Side-chain changes in a nanobody directed at nitrilotriacetate monooxygenase

The surface covered by the binder lay on nitrilotriacetate monooxygenase from Hyphomicrobiales, where a helix and its following loop adjoined a loop and strand near the end of the chain. It presented a mixture of hydrophobic, polar and charged side chains. The binder was a nanobody (VHH), with three variable loops, CDR1 to CDR3, set on a framework. All structures and binding outcomes described here were computed by prediction, and none was measured in an assay.

Target sequence: MRDPEVHEDPSSAGIADTFKSAMRLFASGVTVITAGEGSGRRGVTASAVCSVTMDPPTLLVCVNRAGESYEAIREAGSFCVNLLGGEDEEAALCFAGQTGRRGVEQFTPFSWATLKTGAPVLEGALANLDCEISDRIDKGTHAVFFGTVRKVRVREGVPALVHFNRSFTSV

Starting nanobody sequence: EVQLVESGGGLVQAGGSLRLSCVASGITIENLVLAWYRQPPGNERDWVATIANKGTYYADSVKGRFTVSRDNAKNTLYLQMNSLEPEDTATYYCWDYGYEIWGQGTLVTVSS

Predicted starting complex, target first:
């Protein structure tokens, strides 16, 4: 039996697939990005959150433009980044569409407050960063929302929920 | 390379049962978030069930009839489908949340 030593492997992963593979190795905190009010509130599980600057305190989030959360964030002009603790795997799954709940029904199993902007704030989360949108850049399938941080809440003694290499774990 | 390969589909009469399998290679499925989706003919892919560390979750249309499970020793995800109805006719796919990888699908046809 001959093993081909040199060939263009048609089954080899393309750059998009190898990019995904690499990004899965990038250990990240897990968040739920929430926006809107009342029956219009929406949320989405996301790990694409990054600190940008401290002057003024600013972060960014990347959100799929096809989802209802994109519209809720854009119309509200604000959003909350809810950083999940180790006990919050159900919230991560729920806002990733993995529990059967849709739209506003995704909020029902959890407790919510508000801080400054009116965006829903998850009670019991490791941290909440309540933001007003200062800019938006559309890039392919996603939008990057820049948020000026208006209020922060941090909970002591809570392990972080981390997504690494296809698994949730607590650290 | 990560692959998911579904099997167990076929033709079954209404009221019957099937068990679908999804064998994973290139990853260990223990503690992963894995799901079943289905695509009825001429329609979009719909979520069916999810298994995670702390629970299993089901679409309303299959709750009570379908059970998702995994066998870590065989690196295999299962979907037990009971009390099948013609509306369950679809190609069934397994899916990995973390890698967002789909299998190639297995066709289930439920006849009246």
């Amino acid at each position: 039996m001959r093993d081909p030593e040199v060939h263009e492997d048609p089954s080899s992963a393309g750059i998009a697939d190898t990019f995904k593979s690499a990004m899965r190795l990038f250990a990240s905190g897990v968040t739920v990005i929430t926006a809107g009010e009342g029956s219009g509130r929406r949320g989405v599980t996301a790990s694409a959150v990054c600190s940008v600057t401290m002057d003024p305190p600013t972060l960014l989030v990347c959100v799929n433009r096809a989802g209802e959360s994109y519209e809720a964030i854009r119309e509200a002009g604000s959003f909350c980044v809810n950083l999940l603790g180790g006990e919050d795997e159900e919230a991560a799954l729920c806002f990733a569409g993995q529990t059967g709940r849709r739209g506003v029904e995704q909020f029902t199993p959890f407790s919510w407050a508000t801080l400054k902007t009116g965006a829903p704030v998850l009670e019991g989360a490791l941290a909440n960063l309540d933001c007003e949108i200062s800019d938006r850049i559309d890039k392919g399938t996603h939008a990057v929302f820049f948020g000026t941080v208006r209020k922060v809440r941090v909970r002591e003694g809570v392990p972080a929920l981390v997504h690494f290499n296809r698994s949730f774990t607590s650290v | 390379e990560v692959q998911l390969v579904e099997s167990g589909g076929g033709l079954v009469q209404a009221g019957g049962s099937l068990r679908l399998s999804c064998v994973a290679s290139g990853i260990t499925i223990e503690n992963l978030v894995l799901a079943w989706y289905r695509q009825p003919p001429g329609n979009e892919r719909d979520w069916v069930a999810t298994i995670a560390n702390k629970g299993t979750y089901y679409a309303d249309s299959v709750k009570g009839r379908f059970t998702v499970s995994r066998d870590n020793a065989k690196n295999t995800l299962y979907l037990q489908m009971n009390s099948l109805e013609p509306e369950d006719t679809a190609t069934y796919y397994c899916w990995d949340y973390g890698y967002e990888i789909w299998g190639q699908g297995t066709l289930v046809t439920v006849s009246s």

Residues were numbered sequentially along each chain, not by an antibody scheme. In the starting design, which served as the first lead, binder I27, L32, D96 and Y99 surrounded target R166, and Y99 also reached target R24. Binder V33 lay against target L93 and F168, and binder Y97 against target A96 and F168. Binder Y37, W47 and T50 hydrogen-bonded to target Q98, while binder Y57 rested on target T99.

1. For predicted binding to the target, L32M was inconsequential. The CDR1 leucine had contacted target R166 and S167, whereas methionine kept only R166. The binder shifted, gaining hydrogen bonds from its T28 and N31 backbones to target R166 and S167 and from its W47 to the target Q98 backbone, but losing its original bonds to Q98. These exchanges may have cancelled out, and the starting design remained the current lead.

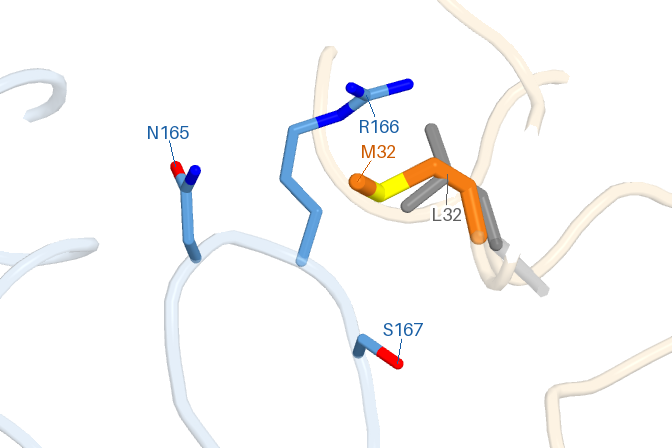
L32M beside target N165, R166 and S167, with the old side chain in gray, the new one in orange and target residues in blue. In every panel, a dashed line is a polar contact in that particular model; only those that persist from model to model count as bonds in the text.

2. N31Y with Y97Q rendered the binder far less potent in modelled binding. In CDR1, N31 had only grazed target S167, while Y97 in CDR3 had covered target A96 and F168. The mutant could not be placed reliably, so the cost of removing one aromatic ring could not be separated from that of adding another.

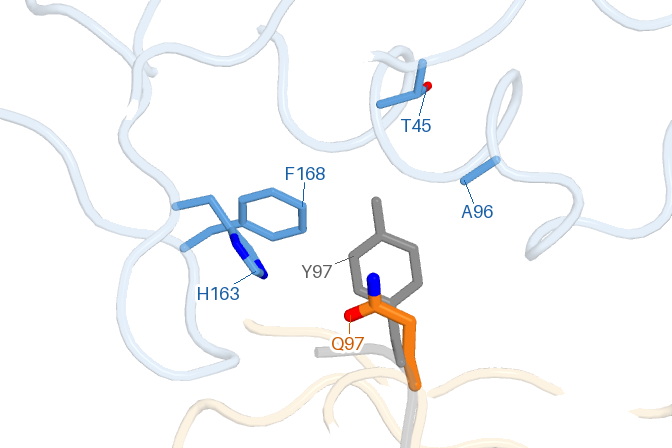
Y97Q with target T45, A96, H163 and F168.

3. In the presence of K54Y and D96Q, predicted binding appeared diminished. K54 in CDR2 had been marginally in contact with target G86 and E89, and D96 in CDR3 had lain against target R166. Each change removed a charge near an opposite one, a plausible penalty, although no dependable pose was available to confirm it.

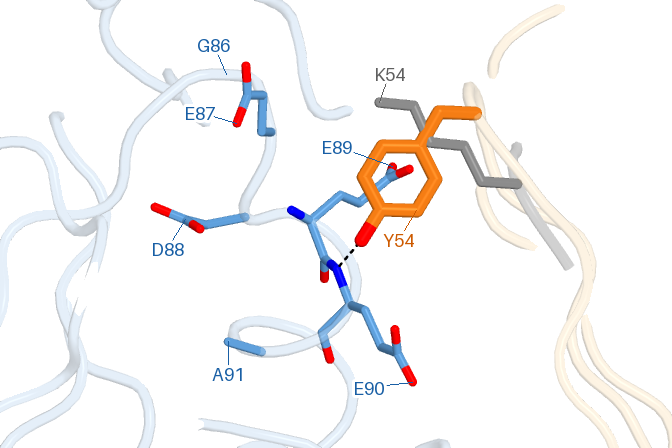
K54Y with the target stretch from G86 to A91.

4. Introducing G98D into the binder increased its predicted affinity. The CDR3 glycine had scarcely reached target H163 and R166, whereas aspartate formed salt bridges with target R24 and R166. The pose shifted, bringing binder A52 against target E89 and L93 and breaking the hydrogen bonds from binder Y37 and W47 to target Q98. A carboxylate between two arginines probably explained the gain, and this mutant became the current lead.

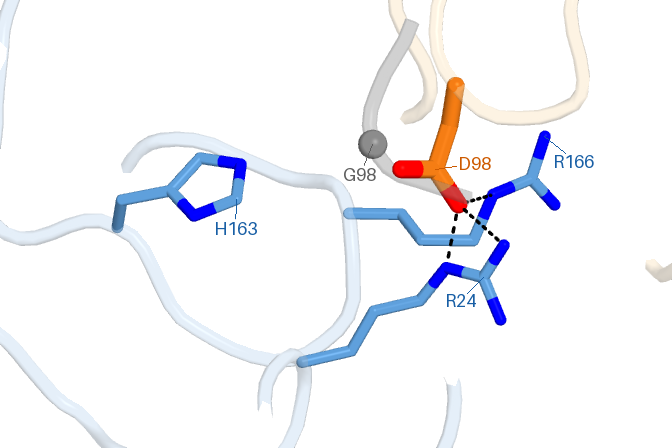
G98D with target R24, H163 and R166.

5. D96E was unfavorable for computed binding. In the current lead, binder D96 formed a salt bridge with target R166, which glutamate hardly contacted. The bridge from binder D98 to that arginine was also lost. Since the charge was conserved, the extra methylene probably disturbed a closely fitted arrangement.

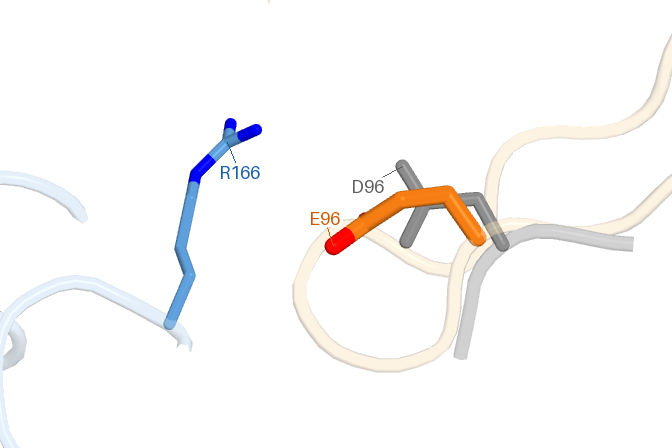
D96E beside target R166.

6. For predicted binding, E30S with L32R was severely harmful. In CDR1, E30 had made no persistent contact, while L32 had leaned on target R166. Repulsion between the new arginine and R166 was a likely cause, but the mutant's placement was uncertain and neither change was tested alone.

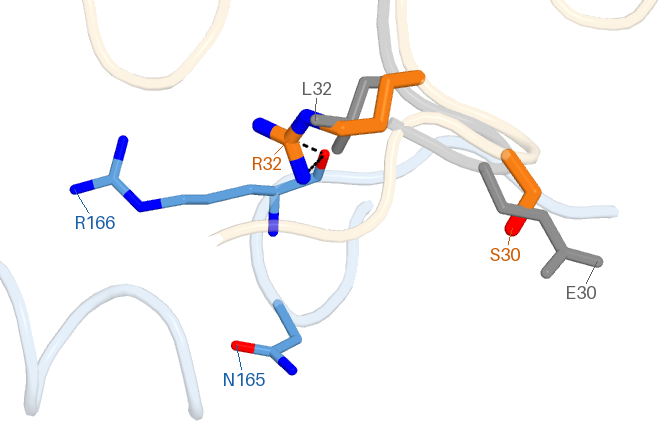
L32R and E30S with target N165 and R166.

7. I27V with K54V rendered the binder much less potent in the prediction. Binder I27 now only brushed target R166, whereas binder K54 lay against target G86 and E89 and hydrogen-bonded to target S170 and, through its backbone, E89. No reliable pose emerged. A short, branched valine could hardly have reproduced lysine's polar reach, making K54V the stronger suspect.

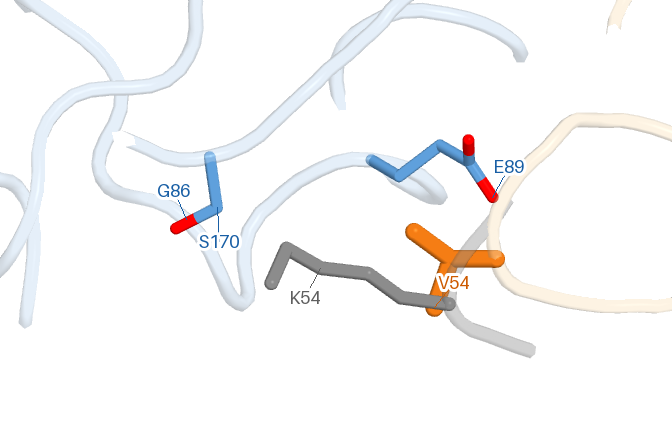
K54V with target G86, E89 and S170.

8. With Y97N and Y99Q present, modelled binding appeared essentially unaffected. Asparagine at binder position 97 stayed against target Q98 but lost the tyrosine's hydrogen bond to its backbone. Glutamine at 99 gave up close contact with target R166 and only skirted it and R24. Neither CDR3 ring therefore seemed essential in this setting, and the current lead was retained.

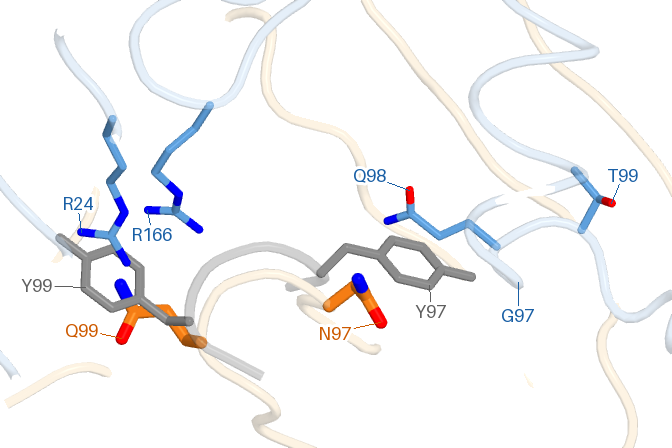
Y97N and Y99Q with target R24, G97, Q98, T99 and R166.

9. Introducing L32M and Y97P increased the computed affinity. Methionine maintained the contact with target R166, and proline remained against target Q98 without the tyrosine's hydrogen bond. The backbone of binder N31 gained a bond to target S167. Proline may have stiffened CDR3 between its aspartates, but L32M had been neutral only in an earlier background, so the credit could not be divided. Both changes entered the current lead.

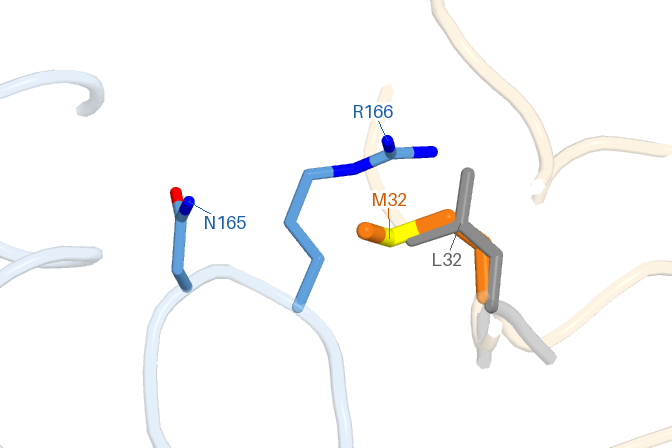
L32M with target N165 and R166.

10. N31G with G55S was unfavorable for predicted binding. Glycine at binder position 31 preserved the backbone bond to target S167. In CDR2, serine replaced the backbone bond from G55 to target E89 with a hydrogen bond of its own, while binder K54 lost its hold on target E89 and S170. The location of these losses pointed to G55S, without proving it responsible.

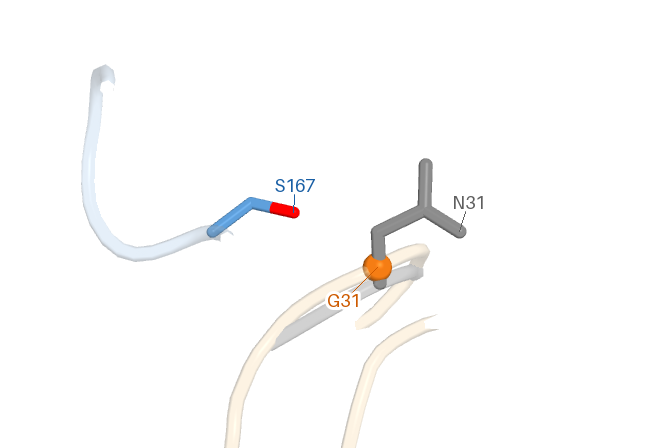
N31G beside target S167.

11. For modelled binding, D96Y with P97V was very harmful. Binder D96 had been paired with target R166, and binder P97 had sat against target Q98. The mutant had no trustworthy placement. Loss of the salt bridge, the added bulk and release of the proline's constraint could each have contributed.

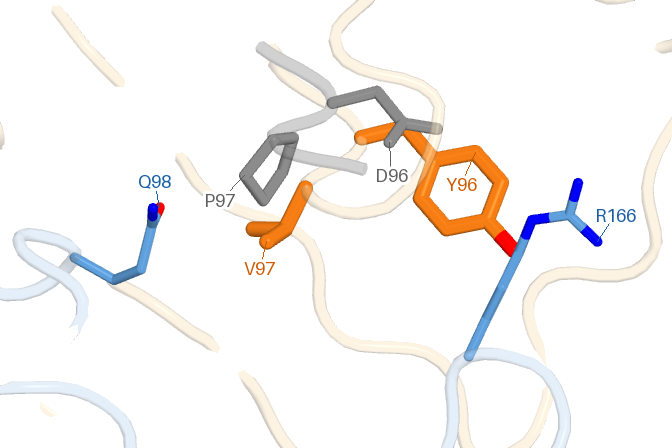
P97V and D96Y with target Q98 and R166.

12. N53K rendered the binder less potent in computed binding. The CDR2 asparagine had lain against target F168 and hydrogen-bonded to its backbone. Lysine bonded to target T169 instead, and binder K54 gained a bond to the target G86 backbone. The compact amide apparently suited this strand better than a long, charged chain.

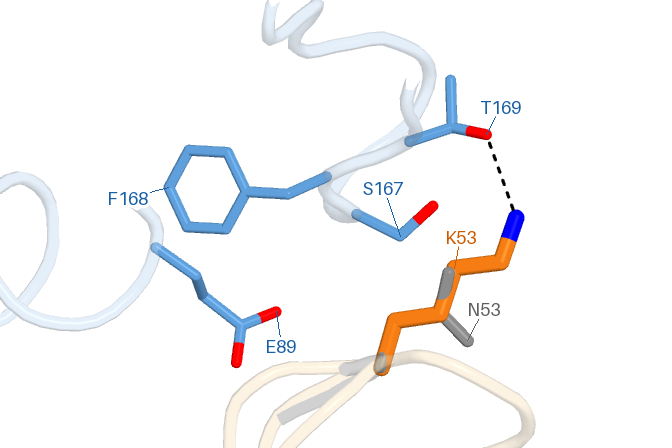
N53K with target E89, S167, F168 and T169.

13. In the presence of Y57F, predicted binding appeared greatly diminished. The CDR2 ring still rested on target E90 and L93, but without its hydroxyl it no longer hydrogen-bonded to target E89. Binder K54 and G55 also lost contacts with E89, and binder N31 lost its bond to target S167. The hydroxyl thus seemed to support a wider polar network.

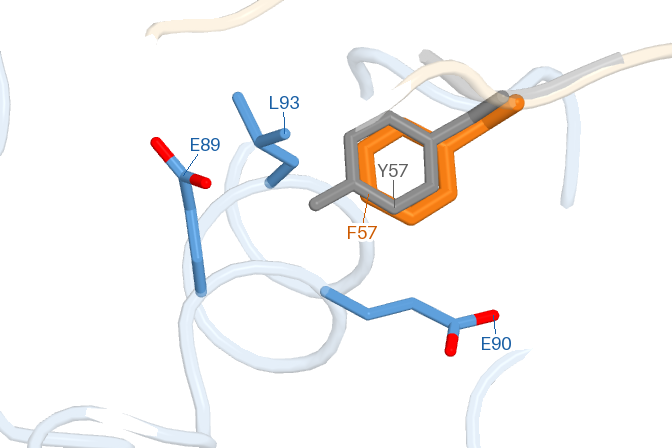
Y57F with target E89, E90 and L93.

14. Introducing D98A and Y99F sharply decreased the expected affinity. Both CDR3 residues had contacted target R24 and R166, the aspartate through salt bridges. Although the mutant could not be positioned with confidence, loss of the charge was the likelier cause, given the benefit of G98D alone and the tolerance of glutamine at position 99 in mutant 8.

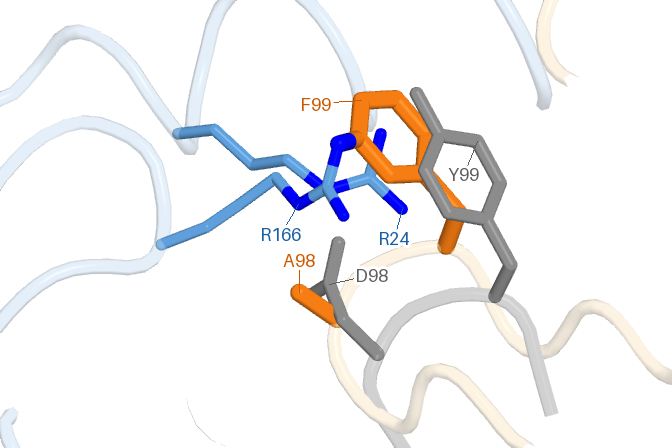
D98A and Y99F with target R24 and R166.

15. G55R with E100Y was strongly unfavorable for predicted binding. Binder E100 had only skimmed target R2, whereas tyrosine lay along target R2, V6 and H7 and hydrogen-bonded within that segment. Arginine at binder position 55, however, lost the backbone bond to target E89, from which binder A52 and K54 also withdrew. The new peripheral contacts apparently could not offset the disruption of CDR2.

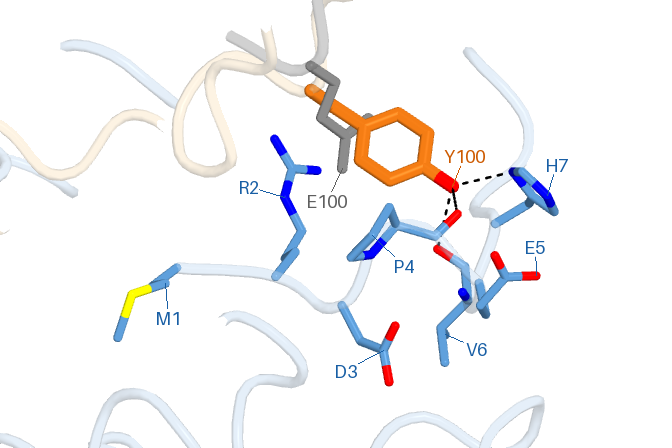
E100Y with the target segment from M1 to H7.

16. For computed binding, K54N with Y57F was highly harmful. Asparagine kept the lysine's contacts with target E89 and added a hydrogen bond there, but lost the one to target S170. Phenylalanine lost the tyrosine's bond to E89, and the pose shifted, separating binder A52 and G55 from that glutamate. Another donor nearby seemingly could not replace the hydroxyl.

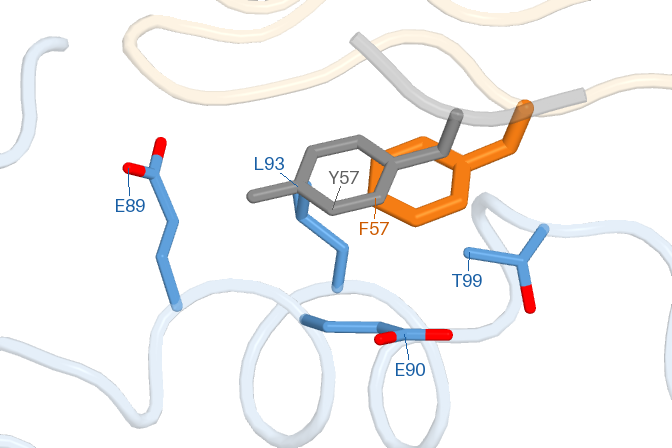
Y57F with target E89, E90, L93 and T99.

17. I27P with N31G rendered the binder more potent in predicted binding. Proline, like isoleucine, remained at the fringe of target R166, and glycine retained the backbone bond to target S167, so the contacts did not explain the gain. An effect on CDR1 conformation was possible. Both changes were carried into the current lead, and the result added to the suspicion of G55S in mutant 10.

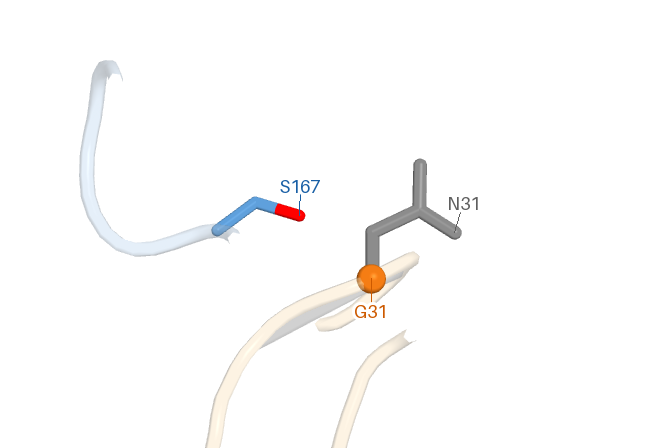
N31G with target S167.

18. With G31Q and Y57F present, modelled binding appeared much diminished. Glutamine lost the glycine's backbone bond to target S167, although binder M32 came to touch that serine. Phenylalanine lay against target E90, L93 and T99 but released E89, as did binder A52 and G55. The damage resembled that of Y57F alone, leaving the share of G31Q unknown.

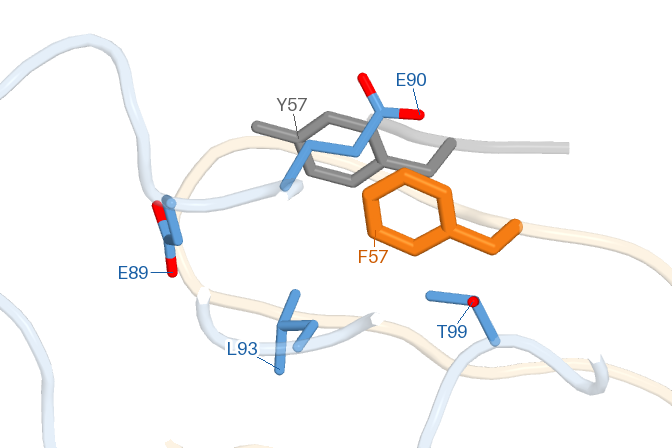
Y57F beside target E89, E90, L93 and T99.

The best design overall was mutant 17, which carried I27P, N31G, L32M, Y97P and G98D. Its predicted binding was far better than that of the starting design, although the interface was modelled with only moderate confidence.

Final nanobody sequence: EVQLVESGGGLVQAGGSLRLSCVASGPTIEGMVLAWYRQPPGNERDWVATIANKGTYYADSVKGRFTVSRDNAKNTLYLQMNSLEPEDTATYYCWDPDYEIWGQGTLVTVSS

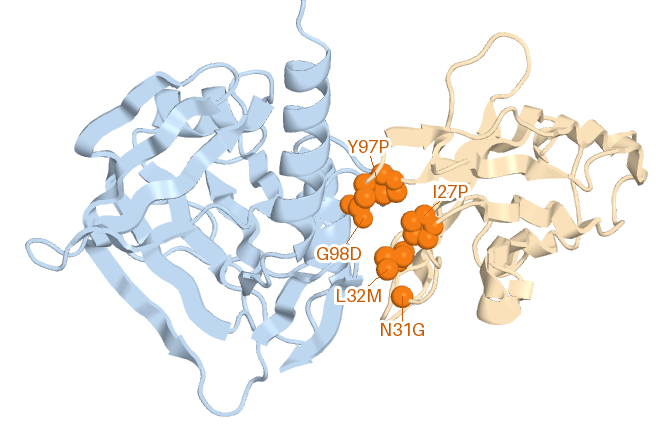
The whole final complex, with the target in pale blue, the binder in pale orange and side chains that differ from the start as orange spheres.

The predictions favored a binder that engaged two oppositely charged sites. At target R166 and nearby R24, they favored short acidic side chains, namely aspartates at binder positions 96 and 98, flanked by an uncharged chain such as methionine at 32. At target E89, they favored hydrogen bonds from the backbone of binder N53, K54 and G55 and from the hydroxyl of binder Y57, whose ring covered target E90 and L93. Asparagine at 53 and lysine at 54 also tied CDR2 to target F168 and S170.

Around these sites, binder V33 supplied hydrophobic contact with target L93 and F168, binder W47 and T50 bonded to the target Q98 backbone, and the backbone of binder G31 bonded to target S167. Prolines at binder positions 27 and 97 were favored, each as part of a pair of changes. The predictions argued against removing the hydroxyl at 57, lengthening the acid at 96 or placing lysine at 53. Less certainly, because the changes came in pairs, they also disfavored neutralizing either aspartate, arginine at 32, valine at 54 and replacing glycine at 55.